Q: What is the starting design, and how does it sit on its target, the bacterial plasmid maintenance system killer protein?

Target: MIENFKDRRLKRLYERADRSKIQADLVDKVERILARLEQALVIEDMDLPGYRLHSLKGDLKGFWSVSISGNWRVIFRFENGKARDVEMIDYH

Starting nanobody: EVQLLESGGGEVQPGGSLRLSCAASGFTFSTTSDSWYRQAPGKQREWVSVISVLGYIDYAESVKGRFTISRDNAKNTLYLQMSSLRAEDTAVYYCARTYEGSDGRRSRSWGQGTLVTVKP

Co-folded model of the target and the binder:
Amino acid sequence: MIENFKDRRLKRLYERADRSKIQADLVDKVERILARLEQALVIEDMDLPGYRLHSLKGDLKGFWSVSISGNWRVIFRFENGKARDVEMIDYH
Amino acid sequence: EVQLLESGGGEVQPGGSLRLSCAASGFTFSTTSDSWYRQAPGKQREWVSVISVLGYIDYAESVKGRFTISRDNAKNTLYLQMSSLRAEDTAVYYCARTYEGSDGRRSRSWGQGTLVTVKP
């Protein structure tokens, strides 16, 4: 379950189907990631081939990351089957 | 009270097609995030596909381009259309729903499964 979005682009996509705020070459993968994240019960449910699931460190400690394409990631906090602070970032 | 009943499994030759169905009772699929899983003999149950409450869809990499998930809310039925079947697809297939219980905890419930056998 996705409880909230930190990222307005993802919020508009998920709640309003507004694809216009996300690069066209990324938006399909973002939709697929959100579909999986919605139903995840444990963080291992996000450990799929190509997702490159891992925890982040430093300023983003407490976040998990999955890969969209290139350096683009969806990041989120995850506890008790619920995702919070969902955001997409260009991570180097 | 809440039940999921899979059907449509059977034996098929490589390259063949099957359509699995999952009939639901005691709830409606339109209010849940729904998925297919499979379990091959001696293996752990693995995720195959998901359709979210809002209709967003994803697939496991091993089945992309060959399998299609769909939901018919009028019939309260989840489907998995399988094509280009391979021996590696031999498994018991389960439909599942993910829901929030009265305590605010999320849970997954399962059907009994339907066997798909792809013969060499």

A: All structures and outcomes here are computed predictions, with no binding measurements behind them. The binder's CDR2 and framework residue W47 lie against the target's helices, around Y14 and from E31 to Q39. Binder residues S33, S35, V50 and T98 surround target Q39, while CDR3 forms salt bridges from E100 to target K82 and from R108 to target D45. Each candidate is compared with the parent, the best design so far.

Q: What does R106G do in CDR3?

A: It is predicted to boost binding and becomes the parent. Arginine lay against target M1 and G81 and hydrogen-bonded to the target's backbone. Glycine instead makes a backbone-to-backbone hydrogen bond with target N80, perhaps because the loop can settle differently.

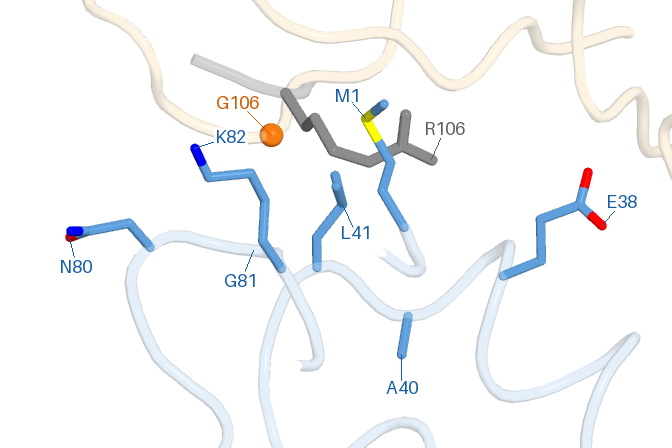
R106G near target M1, N80 and G81, with the old side chain gray, the new residue orange and target residues blue. The close-ups each come from a single predicted structure, whose polar contacts are dashed; the text counts only contacts that most of the models share.

Q: And V53R, in CDR2?

A: It is predicted to be harmless but no help, so the parent stays. Arginine keeps valine's contacts with target E38 and adds a salt bridge to it. Binder S33 loses its hydrogen bond to that glutamate, which may cancel the gain.

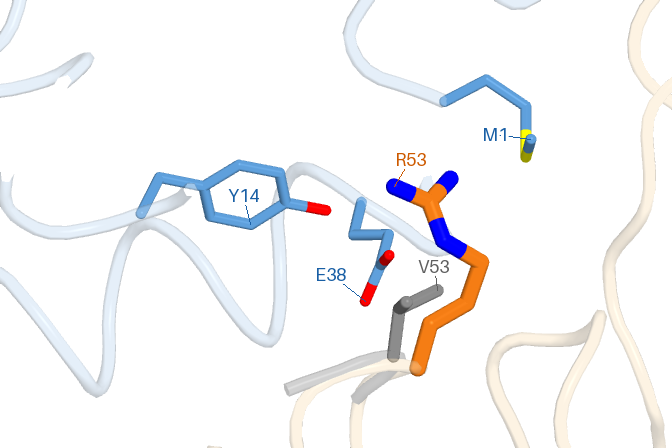
V53R beside target M1, Y14 and E38.

Q: What about E100R in CDR3?

A: The predicted effect is strongly negative. Glutamate paired with target K82, whereas this candidate has no dependable placement on the target. Repulsion between arginine and that lysine is a likely reason.

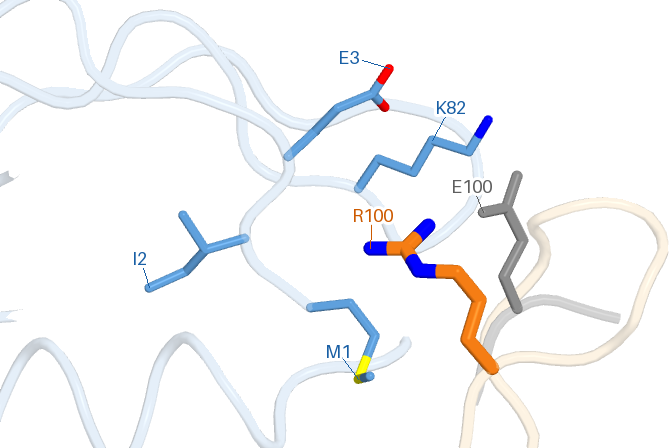
E100R with target M1, E3 and K82.

Q: How does S52K in CDR2 fare?

A: It is predicted to diminish binding sharply. The small serine rested against target A35, and with lysine the binder's position becomes uncertain. There is probably too little room beside the helix for a long, charged side chain.

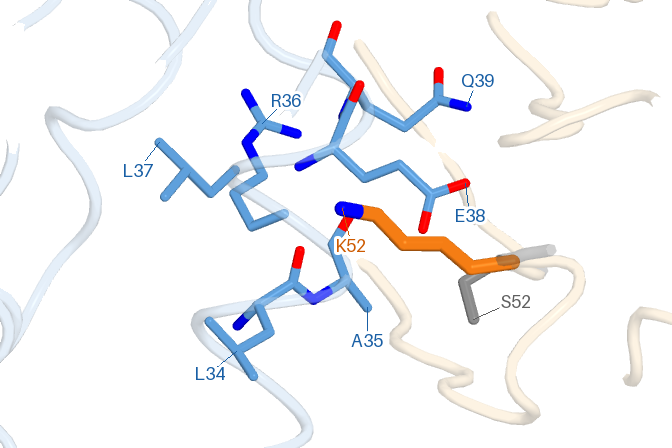
S52K laid onto the parent's pose, near target A35, E38 and Q39.

Q: What happens with G104W in CDR3?

A: The modelled interaction gets much weaker. Glycine's backbone hydrogen-bonded to target K82, and no convincing complex emerges with tryptophan. The loop may need glycine's flexibility or small size.

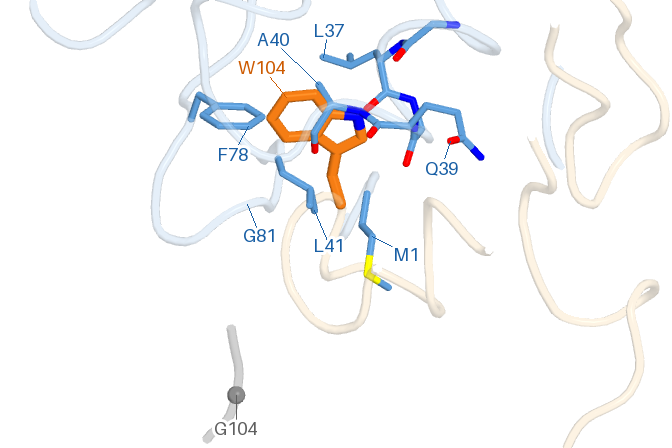
G104W laid onto the parent's pose, near target M1, Q39 and L41.

Q: And D58L in CDR2?

A: It is predicted to be harmful. Aspartate's salt bridge to target R32 disappears, and the binder shifts, with leucine meeting target Y14, L34 and A35. Binder V53 also loses its backbone hydrogen bond to target E38. The charge pair may help hold CDR2 in register.

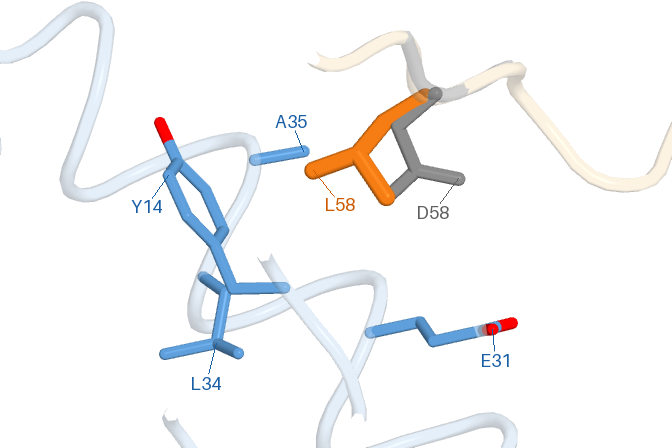
D58L with the old binder laid onto the new pose, near target Y14, L34 and A35.

Q: What about Y56A+Y99W, spanning CDR2 and CDR3?

A: Together they are predicted to be very harmful. Binder Y56 touched target E31 and hydrogen-bonded to target L13's backbone, while binder Y99 only grazed target M1. The candidate cannot be placed reliably, and neither edit can be blamed alone.

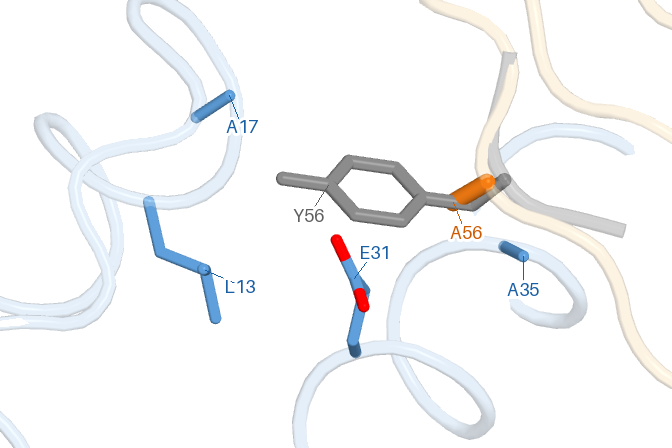
Y56A near target L13, E31 and A35.

Q: What comes of D34M+E100D+G106R, in CDR1 and CDR3?

A: The modelled interaction gets stronger, and all three edits carry forward. Binder position 34, previously just brushing target Q39, gains a backbone hydrogen bond to it. The shorter D100 loses the salt bridge to target K82. R106 lies along target M1, G81 and K82 while keeping the backbone bond to target N80. This candidate alone cannot apportion the credit.

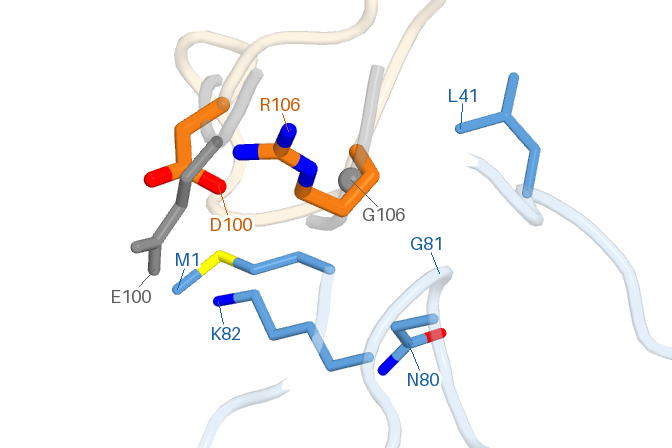
G106R and E100D near target M1, N80 and K82.

Q: And A96Q+R105L, both in CDR3?

A: The pair is predicted to diminish binding. Glutamine adds a hydrogen bond to target Q39 where alanine had no steady contact, but binder S33 and M34 lose theirs. Leucine still touches target N80 without arginine's hydrogen bond. Either disturbance could be responsible.

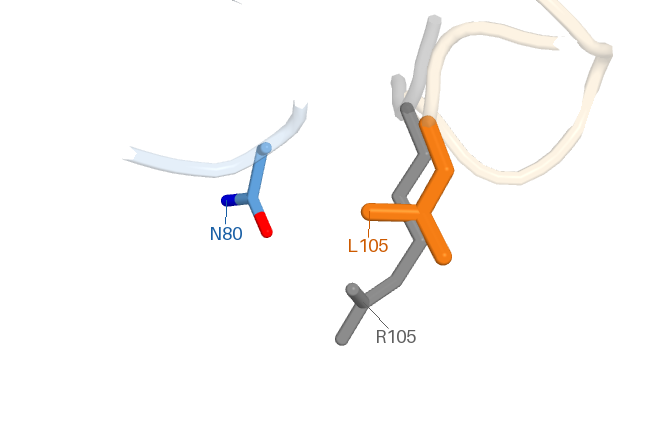
R105L beside target N80.

Q: How about L54T+D100R, in CDR2 and CDR3?

A: The predicted effect is strongly negative. Leucine had rested on target Y14 and E15, and aspartate sat near target K82. No trustworthy arrangement remains. Arginine at 100 is suspect given E100R, although the loss of leucine could also matter.

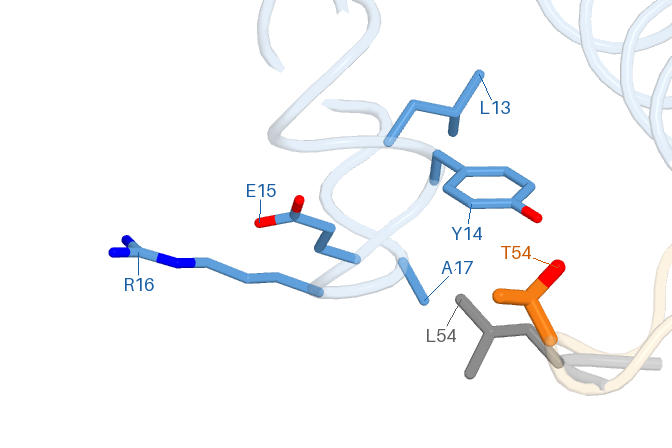
L54T laid onto the parent's pose, near target Y14 and E15.

Q: What does R106G do in this parent?

A: Here the modelled interaction gets weaker, so arginine stays. Glycine keeps the backbone bond to target N80 but gives up contact with target M1, G81 and K82, although binder D100 gains a salt bridge to that lysine. The same edit was favorable alongside D34 and E100, so its value appears to depend on the rest of the binder.

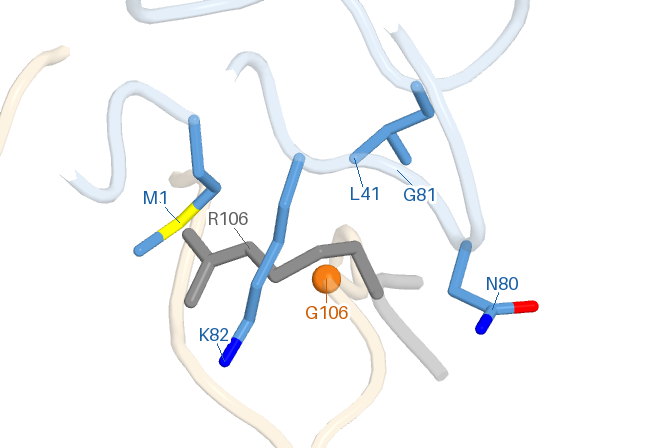
R106G with target M1, G81 and K82.

Q: And Y56F in CDR2?

A: It is predicted to boost binding greatly and becomes the parent. Removing the hydroxyl costs the hydrogen bond to target L13's backbone, but the ring keeps its contacts with target L13 and E31 and adds Y14. Plausibly it nestles better without a polar group to satisfy. A hydrogen bond does not always repay the cost of taking that group out of water.

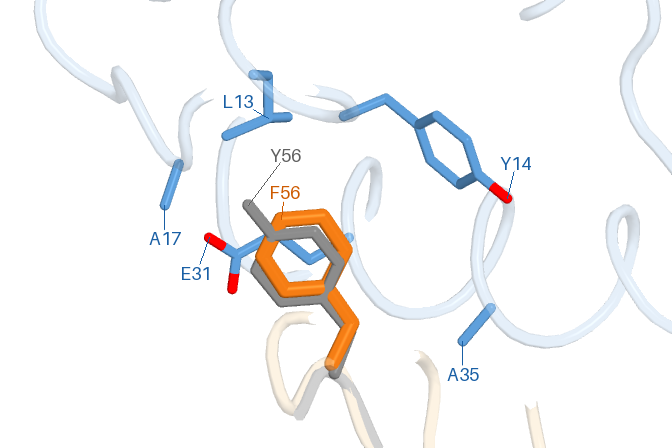
Y56F among target L13, Y14 and E31.

Q: What about S107V in CDR3?

A: It is predicted to be very harmful, leaving the binding position unresolved. Serine only skimmed target L41, so the contacts do not explain this. A branched side chain might distort the loop.

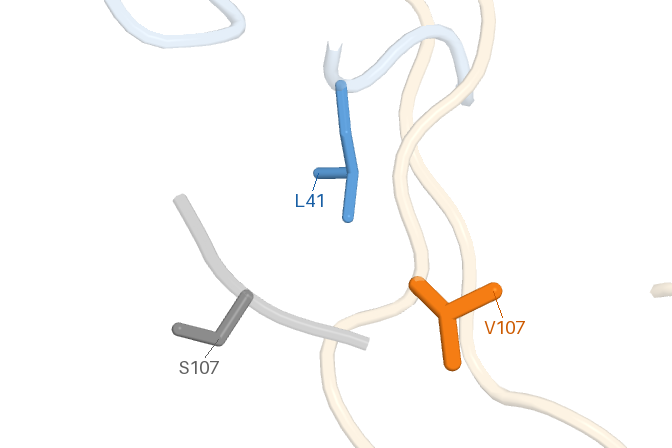
S107V laid onto the parent's pose, beside target L41.

Q: How does T98V+R106G fare in CDR3?

A: The predicted effect is positive, and both edits enter the parent. Valine retains threonine's contacts with target Q39 and L41 and reaches target M1, which arginine vacates. Glycine bonds to target N80's backbone, and binder D100 pairs with target K82. Replacing a hydroxyl with a methyl plausibly suits the nonpolar methionine and leucine, but valine's contribution is not isolated.

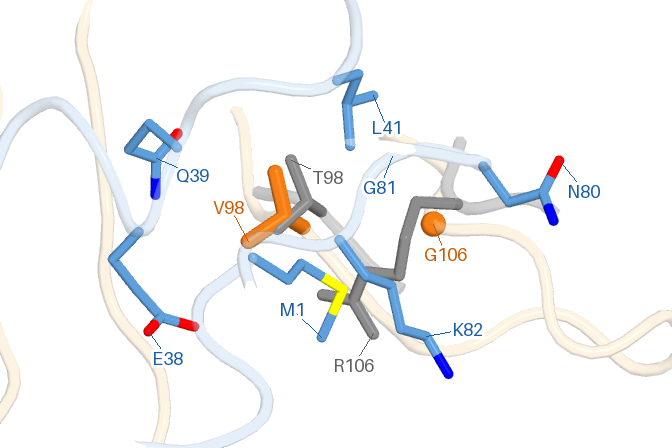
R106G and T98V near target M1, Q39, L41 and N80.

Q: What does M34N do in CDR1?

A: The modelled interaction gets far weaker. Both residues make only glancing contact with target Q39. Binder W47 loses contact with target L48 while S33 and S52 of the binder gain contacts, so the interface offers no clear explanation. Methionine may support the nanobody's own core.

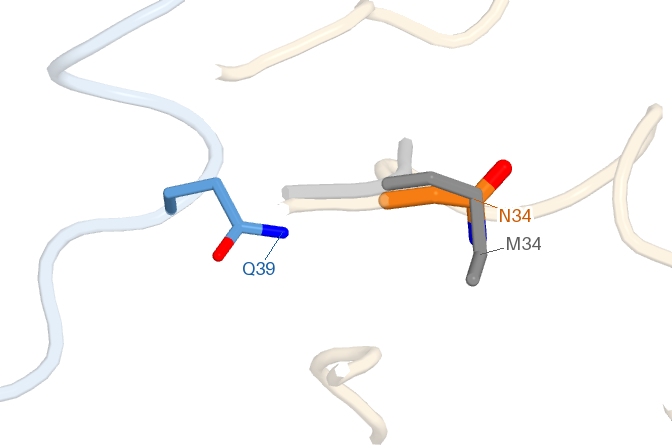
M34N beside target Q39.

Q: And G106N in CDR3?

A: It is predicted to diminish binding, so glycine stays. Asparagine keeps the backbone bond to target N80 and adds contacts with target M1, G81 and K82. However, binder R105 loses its hydrogen bond to target N80, which may outweigh those additions.

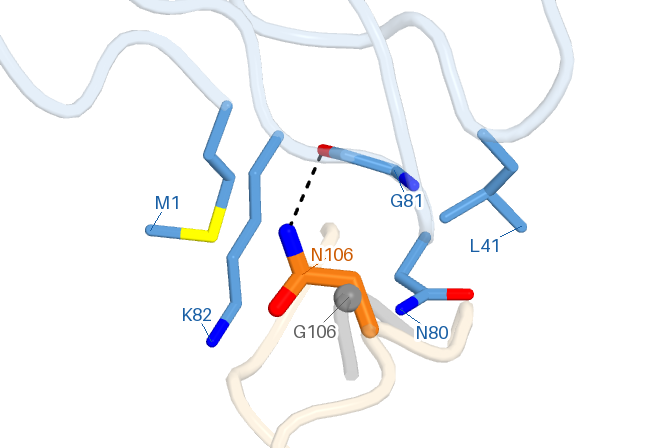
G106N near target M1, N80, G81 and K82.

Q: Which design comes out best overall?

A: The one carrying D34M+Y56F+T98V+E100D+R106G, which is predicted to bind far better than the start and has a confidently modelled interface.

Its sequence: EVQLLESGGGEVQPGGSLRLSCAASGFTFSTTSMSWYRQAPGKQREWVSVISVLGFIDYAESVKGRFTISRDNAKNTLYLQMSSLRAEDTAVYYCARVYDGSDGRGSRSWGQGTLVTVKP

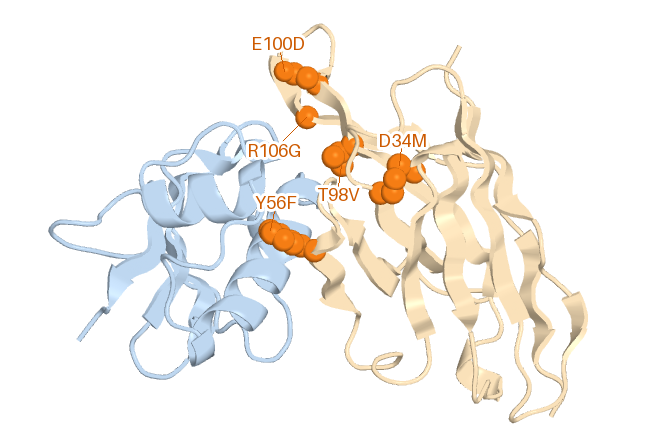
The final complex, with the target pale blue, the binder pale orange and side chains that differ from the start as orange spheres.

Q: What does this target want from a binder?

A: The predictions favor nonpolar side chains in CDR2, most clearly F56 against target L13, Y14 and E31, with L54 nearby. Binder W47 and V50 cover the target helix from A35 to Q39, and V98 meets target M1 and L41. Small polar S33 and S35 hydrogen-bond to target Q39.

They also favor complementary charges: D58 near target R32, an acid at 100 facing target K82, and R108 facing target D45. Binder G104 and G106 supply backbone hydrogen bonds and R105 bonds to target N80, although arginine can be preferable at 106 in another background.

The binder edits to avoid, by these predictions, are arginine at 100, bulky residues at 52 or 104, and leucine at 58. M34 and S107 are best kept despite their scant contact with the target.